Researcher: Which surface of the target does this antibody Fv cover?

Modeller: A mostly helical face of the H15 domain of Dictyostelium discoideum histone H1. All structures and outcomes here come from computed predictions, not measured affinities.

Researcher: The target sequence is: NHPTYQVMISTAIAHYKDRTGSSQPAIIKYIEANYNVAPDTFKTQLKLALKRLVAKGTLTMVKASYKLSE

The starting antibody, numbered sequentially along each chain, is: VH: EVQLVQSGAEVKKPGESLKISCKGSGYSFSYRPIGWVRQMPGKGLEWMGYIIPKHSYTRYSEKFKVQVTISADKSISTAYLQWSSLKASDTAMYYCARPHRSSSSMHTYGVWGQGTLVTVSS VL: DIVMTQTPLSLSVTPGQPASISCRSSQSLVNKYGTNQLHWYLQKPGQSPQLLIYEASNRASGVPDRFSGSGSGTDFTLKISRVEAEDVGVYYCMQSLQVPPTFGQGTKVEIK

Predicted structure:
């Protein structure tokens, strides 16, 4: 059981607090370390969620990394 | 400097309600989990649960999920632990804590509040 | 729930002498990335717990190098190379691999 992808992603990014943002592998690692996710579908669903959250303006993509939008 | 400052000690009677607080400063409060840990007199540490304030997402230890409510008001960077009806067995020190930045786990608590002593007696 | 068992539960140490505390978990604490989710805290008298060691062997910022952690899987050790008066208190191990995170019973360290 786990929260929504938005909650998991935003918490992961806030955890690292990297000036250059958090990479997809770093976000995956944090989420897998802290939540019970379905291994067969998790990475695909995460990729789609990152796309949607960037499109909505919730996240900002800088090169290959993601930041929380202000 | 990252700090967690808790509300002061409480002396209560069984059956009374109580809400204690934990105010975070020096960091982005809304997105970081806040955990609560109980320490009964002369005993060890017990994890109670956590909240992610931005989304009001809570997870409770099975032992505590009926006993307490964890909440937050992100506009004032404050998390709460609340009882609707205190029991003498709730007498304990209660700590809030926030994850250490360098650990991959959200439960590796690196910053702790000073504790709130709650005494419940007839 | 993962059970954490500390030994000894109490230590009385002459200043300047080494101390060693063992922590054993009921199941492996290694996650899928090979990292041990075992942490050590010190609670000095009258104080909040403070993080000493995270992920078995990493010292938290500001923790003296006389503190070291080792071990993997189910067996972990905290060592203090030369105990000082300020090291008195109760030491706890804690696992964060599974919810609920759980603590050992604590090891009280005193000066003789």
């Amino acid at each position: 059981n786990h929260p929504t992808y938005q909650v998991m992603i935003s918490t992961a990014i806030a955890h690292y607090k990297d000036r250059t943002g958090s990479s997809q592998p770093a976000i995956i690692k944090y989420i897998e370390a802290n939540y019970n996710v379905a291994p067969d579908t998790f990475k695909t669903q995460l990729k789609l969620a990152l796309k949607r959250l960037v499109a909505k303006g919730t996240l900002t993509m800088v090169k290959a990394s993601y930041k929380l939008s202000e | 400097e990252v700090q967690l400052v808790q509300s002061g000690a409480e002396v209560k009677k069984p059956g009374e309600s109580l809400k204690i607080s934990c105010k975070g400063s020096g960091y982005s409060f809304s997105y970081r989990p806040i955990g609560w840990v109980r320490q009964m007199p002369g005993k060890g540490l017990e994890w109670m649960g956590y909240i992610i304030p931005k989304h009001s997402y809570t997870r409770y230890s099975e032992k505590f999920k009926v006993q307490v409510t964890i909440s937050a008001d992100k506009s004032i960077s404050t998390a709460y632990l609340q009882w609707s009806s205190l029991k003498a067995s709730d007498t304990a020190m209660y700590y809030c804590a926030r994850p250490h930045r360098s650990s991959s786990s959200m439960h590796t608590y690196g910053v702790w509040g000073q504790g709130t002593l709650v005494t419940v007696s007839s | 729930d993962i059970v954490m068992t500390q030994t000894p539960l109490s230590l009385s140490v002459t200043p300047g002498q080494p101390a060693s505390i063992s922590c054993r978990s009921s199941q492996s604490l290694v996650n899928k990335y090979g990292t041990n989710q075992l942490h050590w805290y010190l609670q000095k008298p009258g104080q909040s717990p403070q993080l000493l060691i995270y992920e078995a062997s990493n010292r938290a910022s500001g923790v003296p190098d006389r503190f070291s952690g080792s071990g993997s899987g189910t067996d972990f050790t905290l060592k203090i190379s030369r105990v000082e008066a300020e090291d008195v208190g109760v030491y706890y191990c804690m696992q964060s691999l599974q919810v609920p995170p759980t603590f050992g019973q604590g090891t009280k360290v005193e000066i003789k």

Evaluate heavy-chain P33H+H55R against this baseline: better, worse or equivalent?

Modeller: A far worse predicted binder. Originally, heavy-chain Pro33 rests on target Thr11, and heavy-chain His55 hydrogen-bonds to target Ser10. The variant has no reliable placement, so its contacts are unknown.

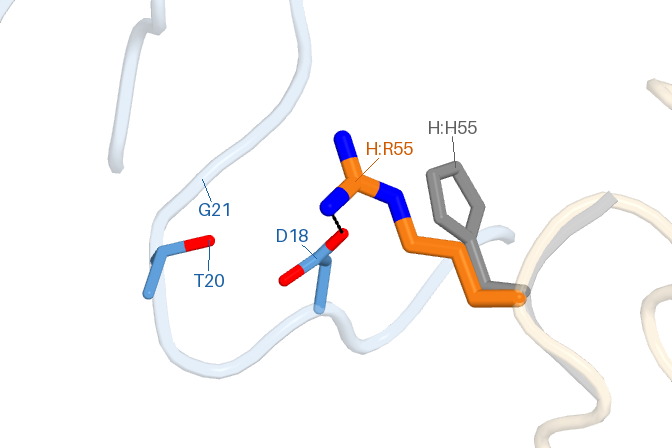
Heavy-chain H55R, old binder overlaid on the new pose, with the old side chain gray, the new orange, and target Asp18, Thr20 and Gly21 blue. These views use one predicted model apiece and draw its polar contacts as dashes; the text goes by what most predictions agree on, which may be fewer bonds.

Researcher: Would heavy-chain Y31F+S105G+M106L be a gain or a loss?

Modeller: A large predicted loss. Heavy-chain Phe31 and Leu106 keep their predecessors' contacts, and the leucine adds target Tyr30, so lost packing doesn't explain it. Glycine may loosen the loop.

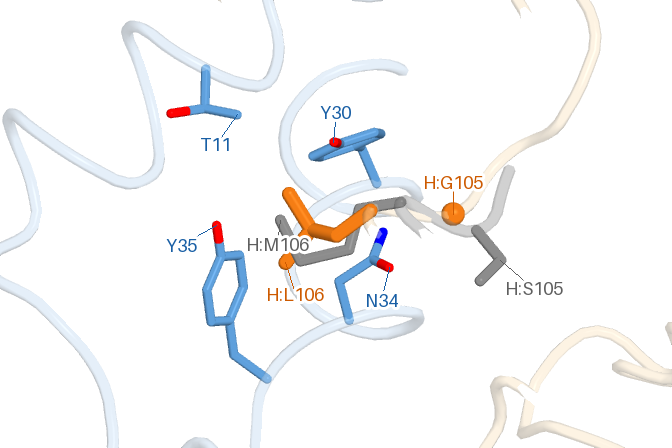
Heavy-chain S105G+M106L with target Tyr30, Asn34 and Tyr35.

Researcher: Is heavy-chain S103L with light-chain Y33N predicted to bind more strongly?

Modeller: No, it is predicted to bind more weakly. The leucine keeps a backbone hydrogen bond to target His15, but the asparagine loses tyrosine's bond to target Glu32, a plausible cost.

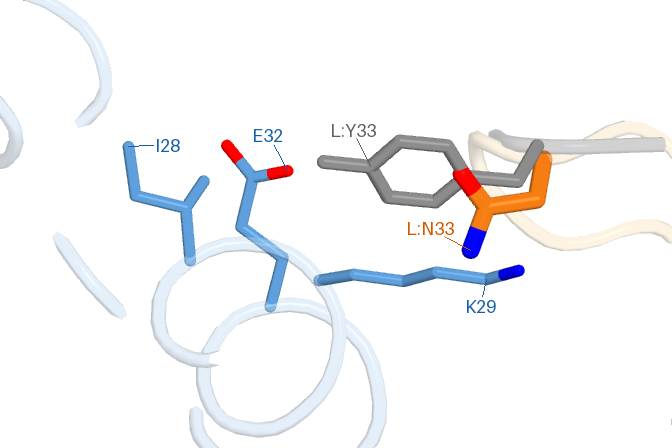
Light-chain Y33N with target Lys29 and Glu32.

Researcher: I only have budget for improvements. Does heavy-chain Y31V+Y57V with light-chain Y33H qualify?

Modeller: It doesn't; predicted binding falls sharply. The three tyrosines lie against target residues including Leu68, Pro3 and Lys29, respectively. The variant cannot be placed with confidence.

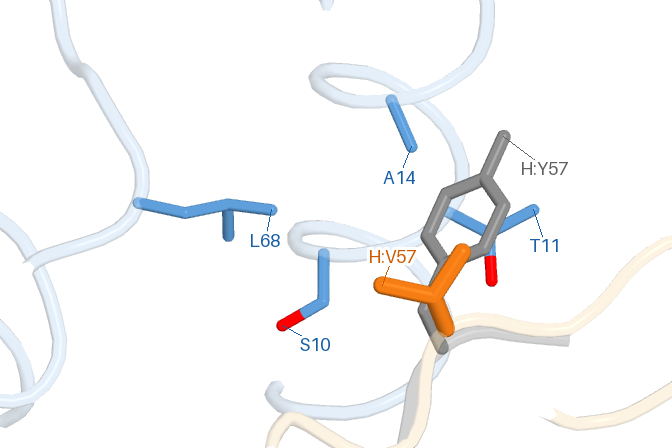
Heavy-chain Y57V, old binder overlaid on the new pose, with target Ser10 and Thr11.

Researcher: Does heavy-chain Y31F+R32S+S104A hurt binding?

Modeller: No, predicted binding is essentially unchanged. Heavy-chain Ser32 loses arginine's hydrogen bond to the target Ala14 backbone, but heavy-chain Arg101 gains bonds to the backbone of target Tyr16 and Lys17, perhaps compensating.

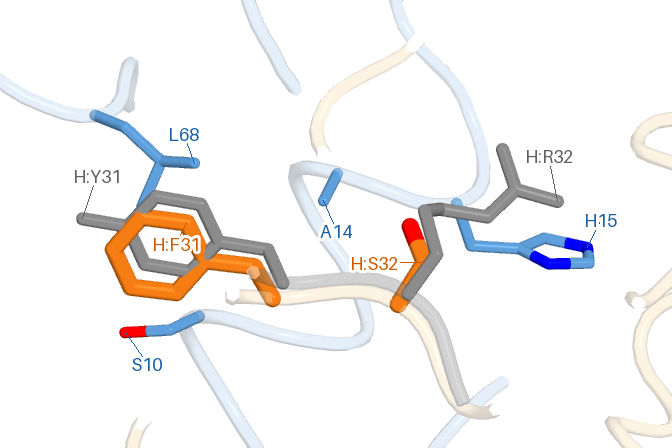
Heavy-chain Y31F+R32S with target Ser10, Ala14 and Leu68.

Researcher: Evaluate heavy-chain R32F+I52L with light-chain Y33N.

Modeller: A worse predicted binder. The replaced arginine and tyrosine take with them hydrogen bonds to target Ala14 and Glu32, and packing on target Ser10 and Thr11 diminishes. New polar contacts apparently don't make up the difference.

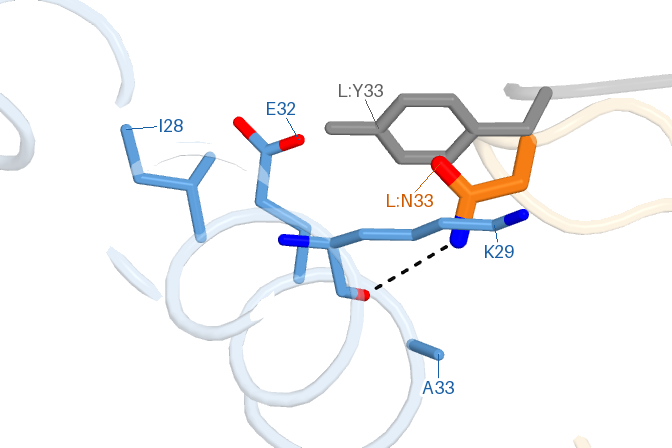
Light-chain Y33N with target Lys29 and Glu32.

Researcher: Would heavy-chain R32S+R101L+S102G be a gain or a loss?

Modeller: Neither, by prediction. The bond to target Ala14 goes again, while heavy-chain Leu101 adds packing against target His15 and Lys17, possibly an even trade.

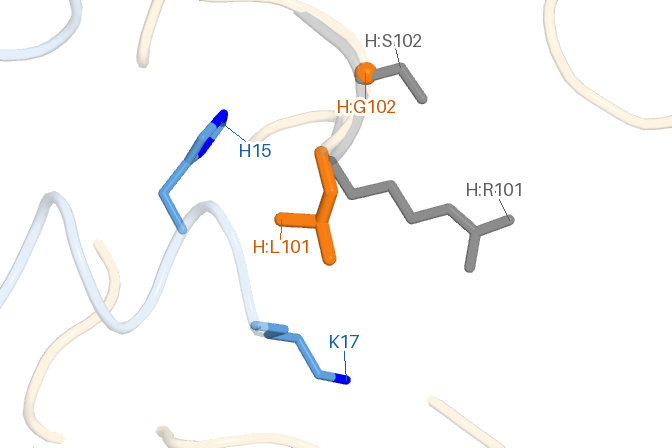
Heavy-chain R101L+S102G with target His15 and Lys17.

Researcher: Is heavy-chain M106Y with light-chain Y33W predicted to bind more strongly?

Modeller: No, predicted binding is far weaker. Both larger side chains touch more of the target, but tryptophan drops the hydrogen bond to target Glu32. Broader contact need not mean better fit.

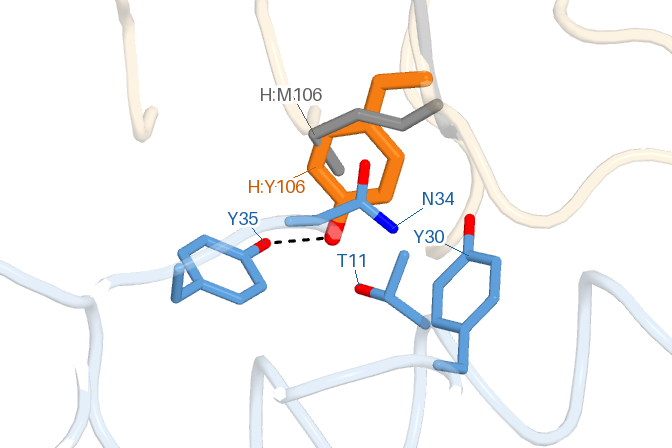
Heavy-chain M106Y with target Thr11, Tyr30 and Tyr35.

Researcher: Does heavy-chain S104I with light-chain T35I qualify for my budget?

Modeller: It qualifies; predicted binding goes up, making this the baseline. Heavy-chain Ile104 keeps serine's backbone bond to target Asn34 and adds packing on target Lys29, Tyr30 and Ala33. Burying their nonpolar portions probably helps, though light-chain Ile35, now grazing target Lys29, may contribute.

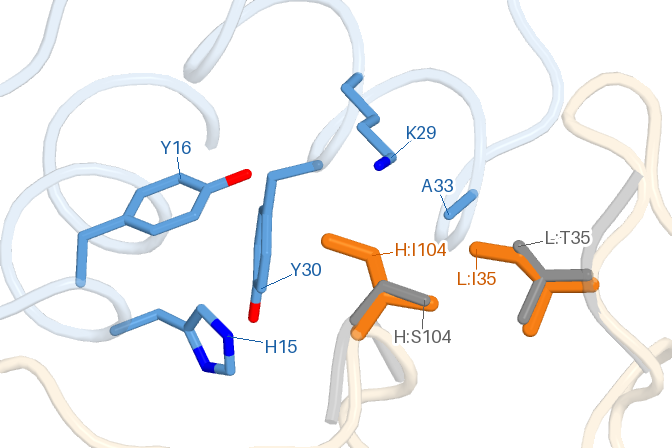
Heavy-chain S104I and light-chain T35I with target Lys29, Tyr30 and Ala33.

Researcher: Does heavy-chain I52V+I104S+M106L hurt binding?

Modeller: Yes, it hurts predicted binding badly. Restoring serine removes the packing just gained, a likely cause. The leucine keeps methionine's contacts and the valine stays marginal, but this trial cannot clear either.

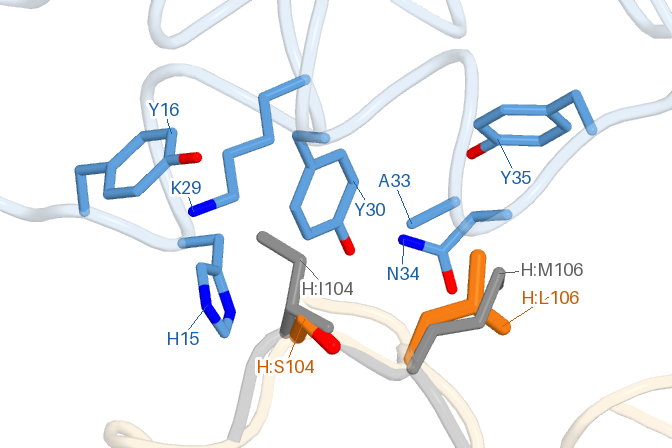
Heavy-chain I104S+M106L with target Lys29, Tyr30 and Asn34.

Researcher: Evaluate heavy-chain K54M+H55F+T108V.

Modeller: A slightly better predicted binder, and the new baseline. Heavy-chain Phe55 keeps histidine's packing on target Gln6 and Val7 and extends it to Ser10; a nonpolar ring may suit this helix. The other substituted positions make no lasting target contact.

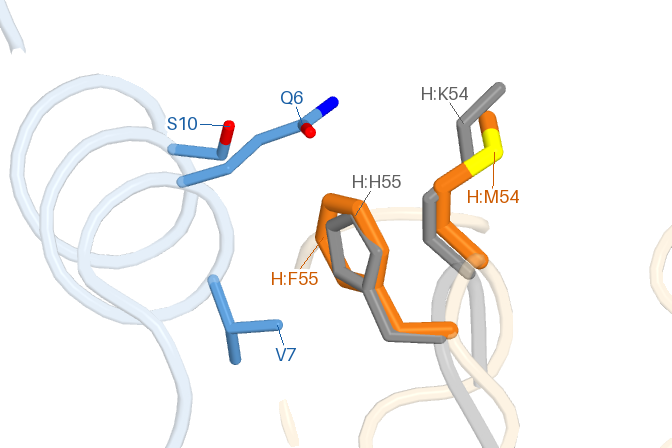
Heavy-chain K54M+H55F with target Gln6, Val7 and Ser10.

Researcher: Would heavy-chain I34V+I52V with light-chain A60F be a gain or a loss?

Modeller: A slight predicted gain, carried forward as the baseline. Of these positions, only heavy-chain 52 even brushes the target. Heavy-chain Tyr57 now reaches target Val7, so the effect may be indirect.

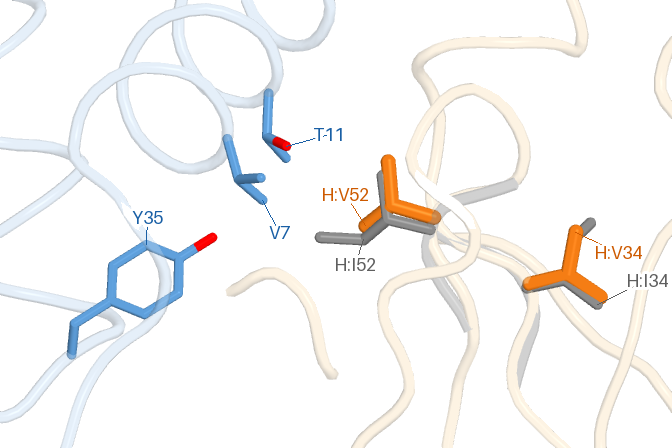
Heavy-chain I34V+I52V with target Val7, Thr11 and Tyr35.

Researcher: Is heavy-chain P33H+M106K predicted to bind more strongly?

Modeller: No, predicted binding weakens. Both substitutions keep the old contacts and add hydrogen bonds, but light-chain Lys32 loses its salt bridge to target Glu32. Putting a charge where methionine packs may also be costly.

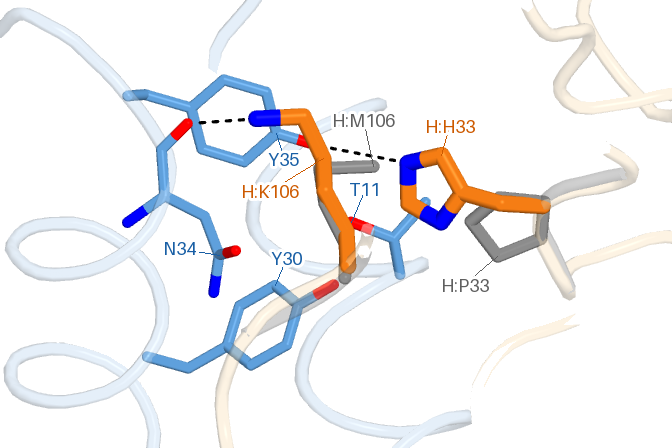
Heavy-chain P33H+M106K with target Thr11, Asn34 and Tyr35.

Researcher: Does heavy-chain R101L+S105H qualify for my budget?

Modeller: It doesn't; predicted binding goes down. Leucine settles against target Lys17, which arginine only grazes, and histidine stays peripheral. Heavy-chain Ser103 loses its backbone bond to target His15, which may matter more.

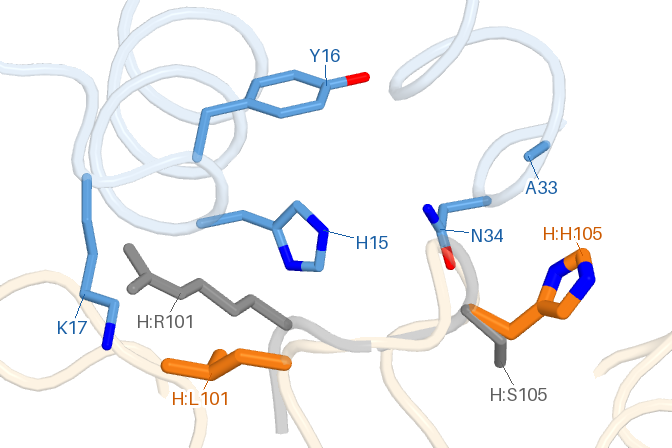
Heavy-chain R101L+S105H with target His15, Lys17 and Asn34.

Researcher: Does heavy-chain Y31L+M106H hurt binding?

Modeller: Yes, it hurts predicted binding. The histidine adds a hydrogen bond to target Tyr30, but the leucine trades target Ser10 for Ala14, and heavy-chain Arg32 loses its bond to that alanine, possibly outweighing the addition.

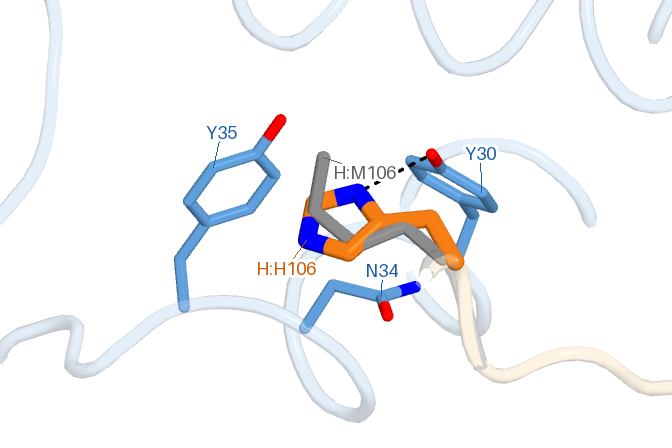
Heavy-chain M106H with target Tyr30, Asn34 and Tyr35.

Researcher: Evaluate heavy-chain R101F+S103A with light-chain K32F.

Modeller: Equivalent, by prediction. The salt bridge to target Glu32 disappears, perhaps offset as heavy-chain Phe101 packs against target Lys17 and bonds through its backbone to target His15. Alanine preserves serine's backbone bond.

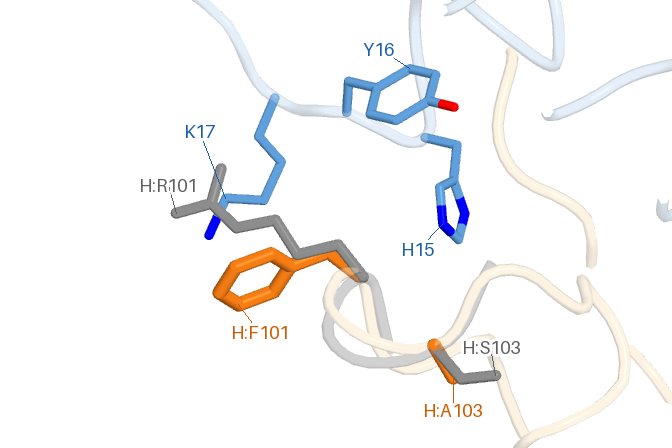
Heavy-chain R101F+S103A with target His15, Tyr16 and Lys17.

Researcher: Would heavy-chain Y31N+R32L+M106V be a gain or a loss?

Modeller: A large predicted loss. Asparagine gives up packing on target Ser10 and Leu68, leucine loses the hydrogen bond to target Ala14, and valine no longer reaches target Tyr35. The new contacts seem insufficient to compensate.

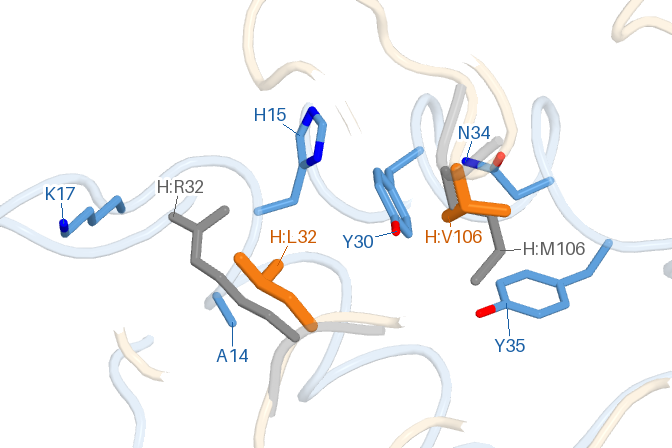
Heavy-chain R32L+M106V with target Ala14, Asn34 and Tyr35.

Researcher: Is heavy-chain R32N+R101I with light-chain K32F predicted to bind more strongly?

Modeller: No, predicted binding is far weaker. The hydrogen bond to target Ala14 and the salt bridge to target Glu32 both vanish. Each loss is tolerated in an earlier trial, but together they may be too much.

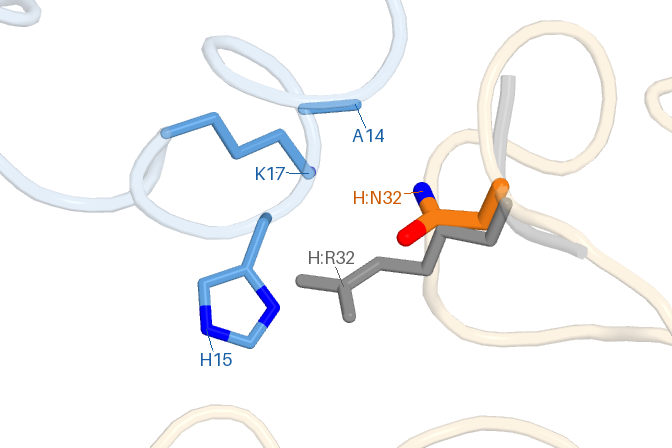
Heavy-chain R32N with target Ala14, His15 and Lys17.

Researcher: Which design is best overall?

Modeller: The one carrying heavy-chain I34V+I52V+K54M+H55F+S104I+T108V and light-chain T35I+A60F. It is predicted to bind far better than the start, with a confidently modelled interface.

Its sequence is: VH: EVQLVQSGAEVKKPGESLKISCKGSGYSFSYRPVGWVRQMPGKGLEWMGYIVPMFSYTRYSEKFKVQVTISADKSISTAYLQWSSLKASDTAMYYCARPHRSSISMHVYGVWGQGTLVTVSS VL: DIVMTQTPLSLSVTPGQPASISCRSSQSLVNKYGINQLHWYLQKPGQSPQLLIYEASNRFSGVPDRFSGSGSGTDFTLKISRVEAEDVGVYYCMQSLQVPPTFGQGTKVEIK

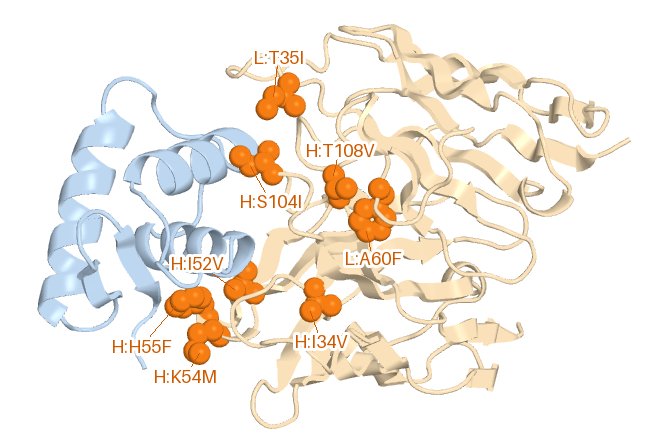
The final complex, target pale blue and binder pale orange, with substituted side chains as orange spheres.

Researcher: What does this target want from a binder?

Modeller: The predictions favor added nonpolar packing with existing polar contacts preserved. That means isoleucine at heavy-chain 104 against target Lys29, Tyr30 and Ala33, and aromatic rings at heavy-chain 31, 55 and 57 across target Pro3, Gln6, Val7, Ser10 and Leu68.

They also favor keeping flexible, nonpolar heavy-chain Met106 on target Asn34 and Tyr35, compact heavy-chain Pro33 on target Thr11, and hydrogen-bonding light-chain Tyr33 on target Glu32. Every trial replacing one of these fares worse, although none isolates a single substitution.

Finally, they favor retaining the backbone bonds from heavy-chain 103, 104 and 106 to target His15 and Asn34, and argue against removing both heavy-chain Arg32 and light-chain Lys32, or adding bulk merely to make more contacts.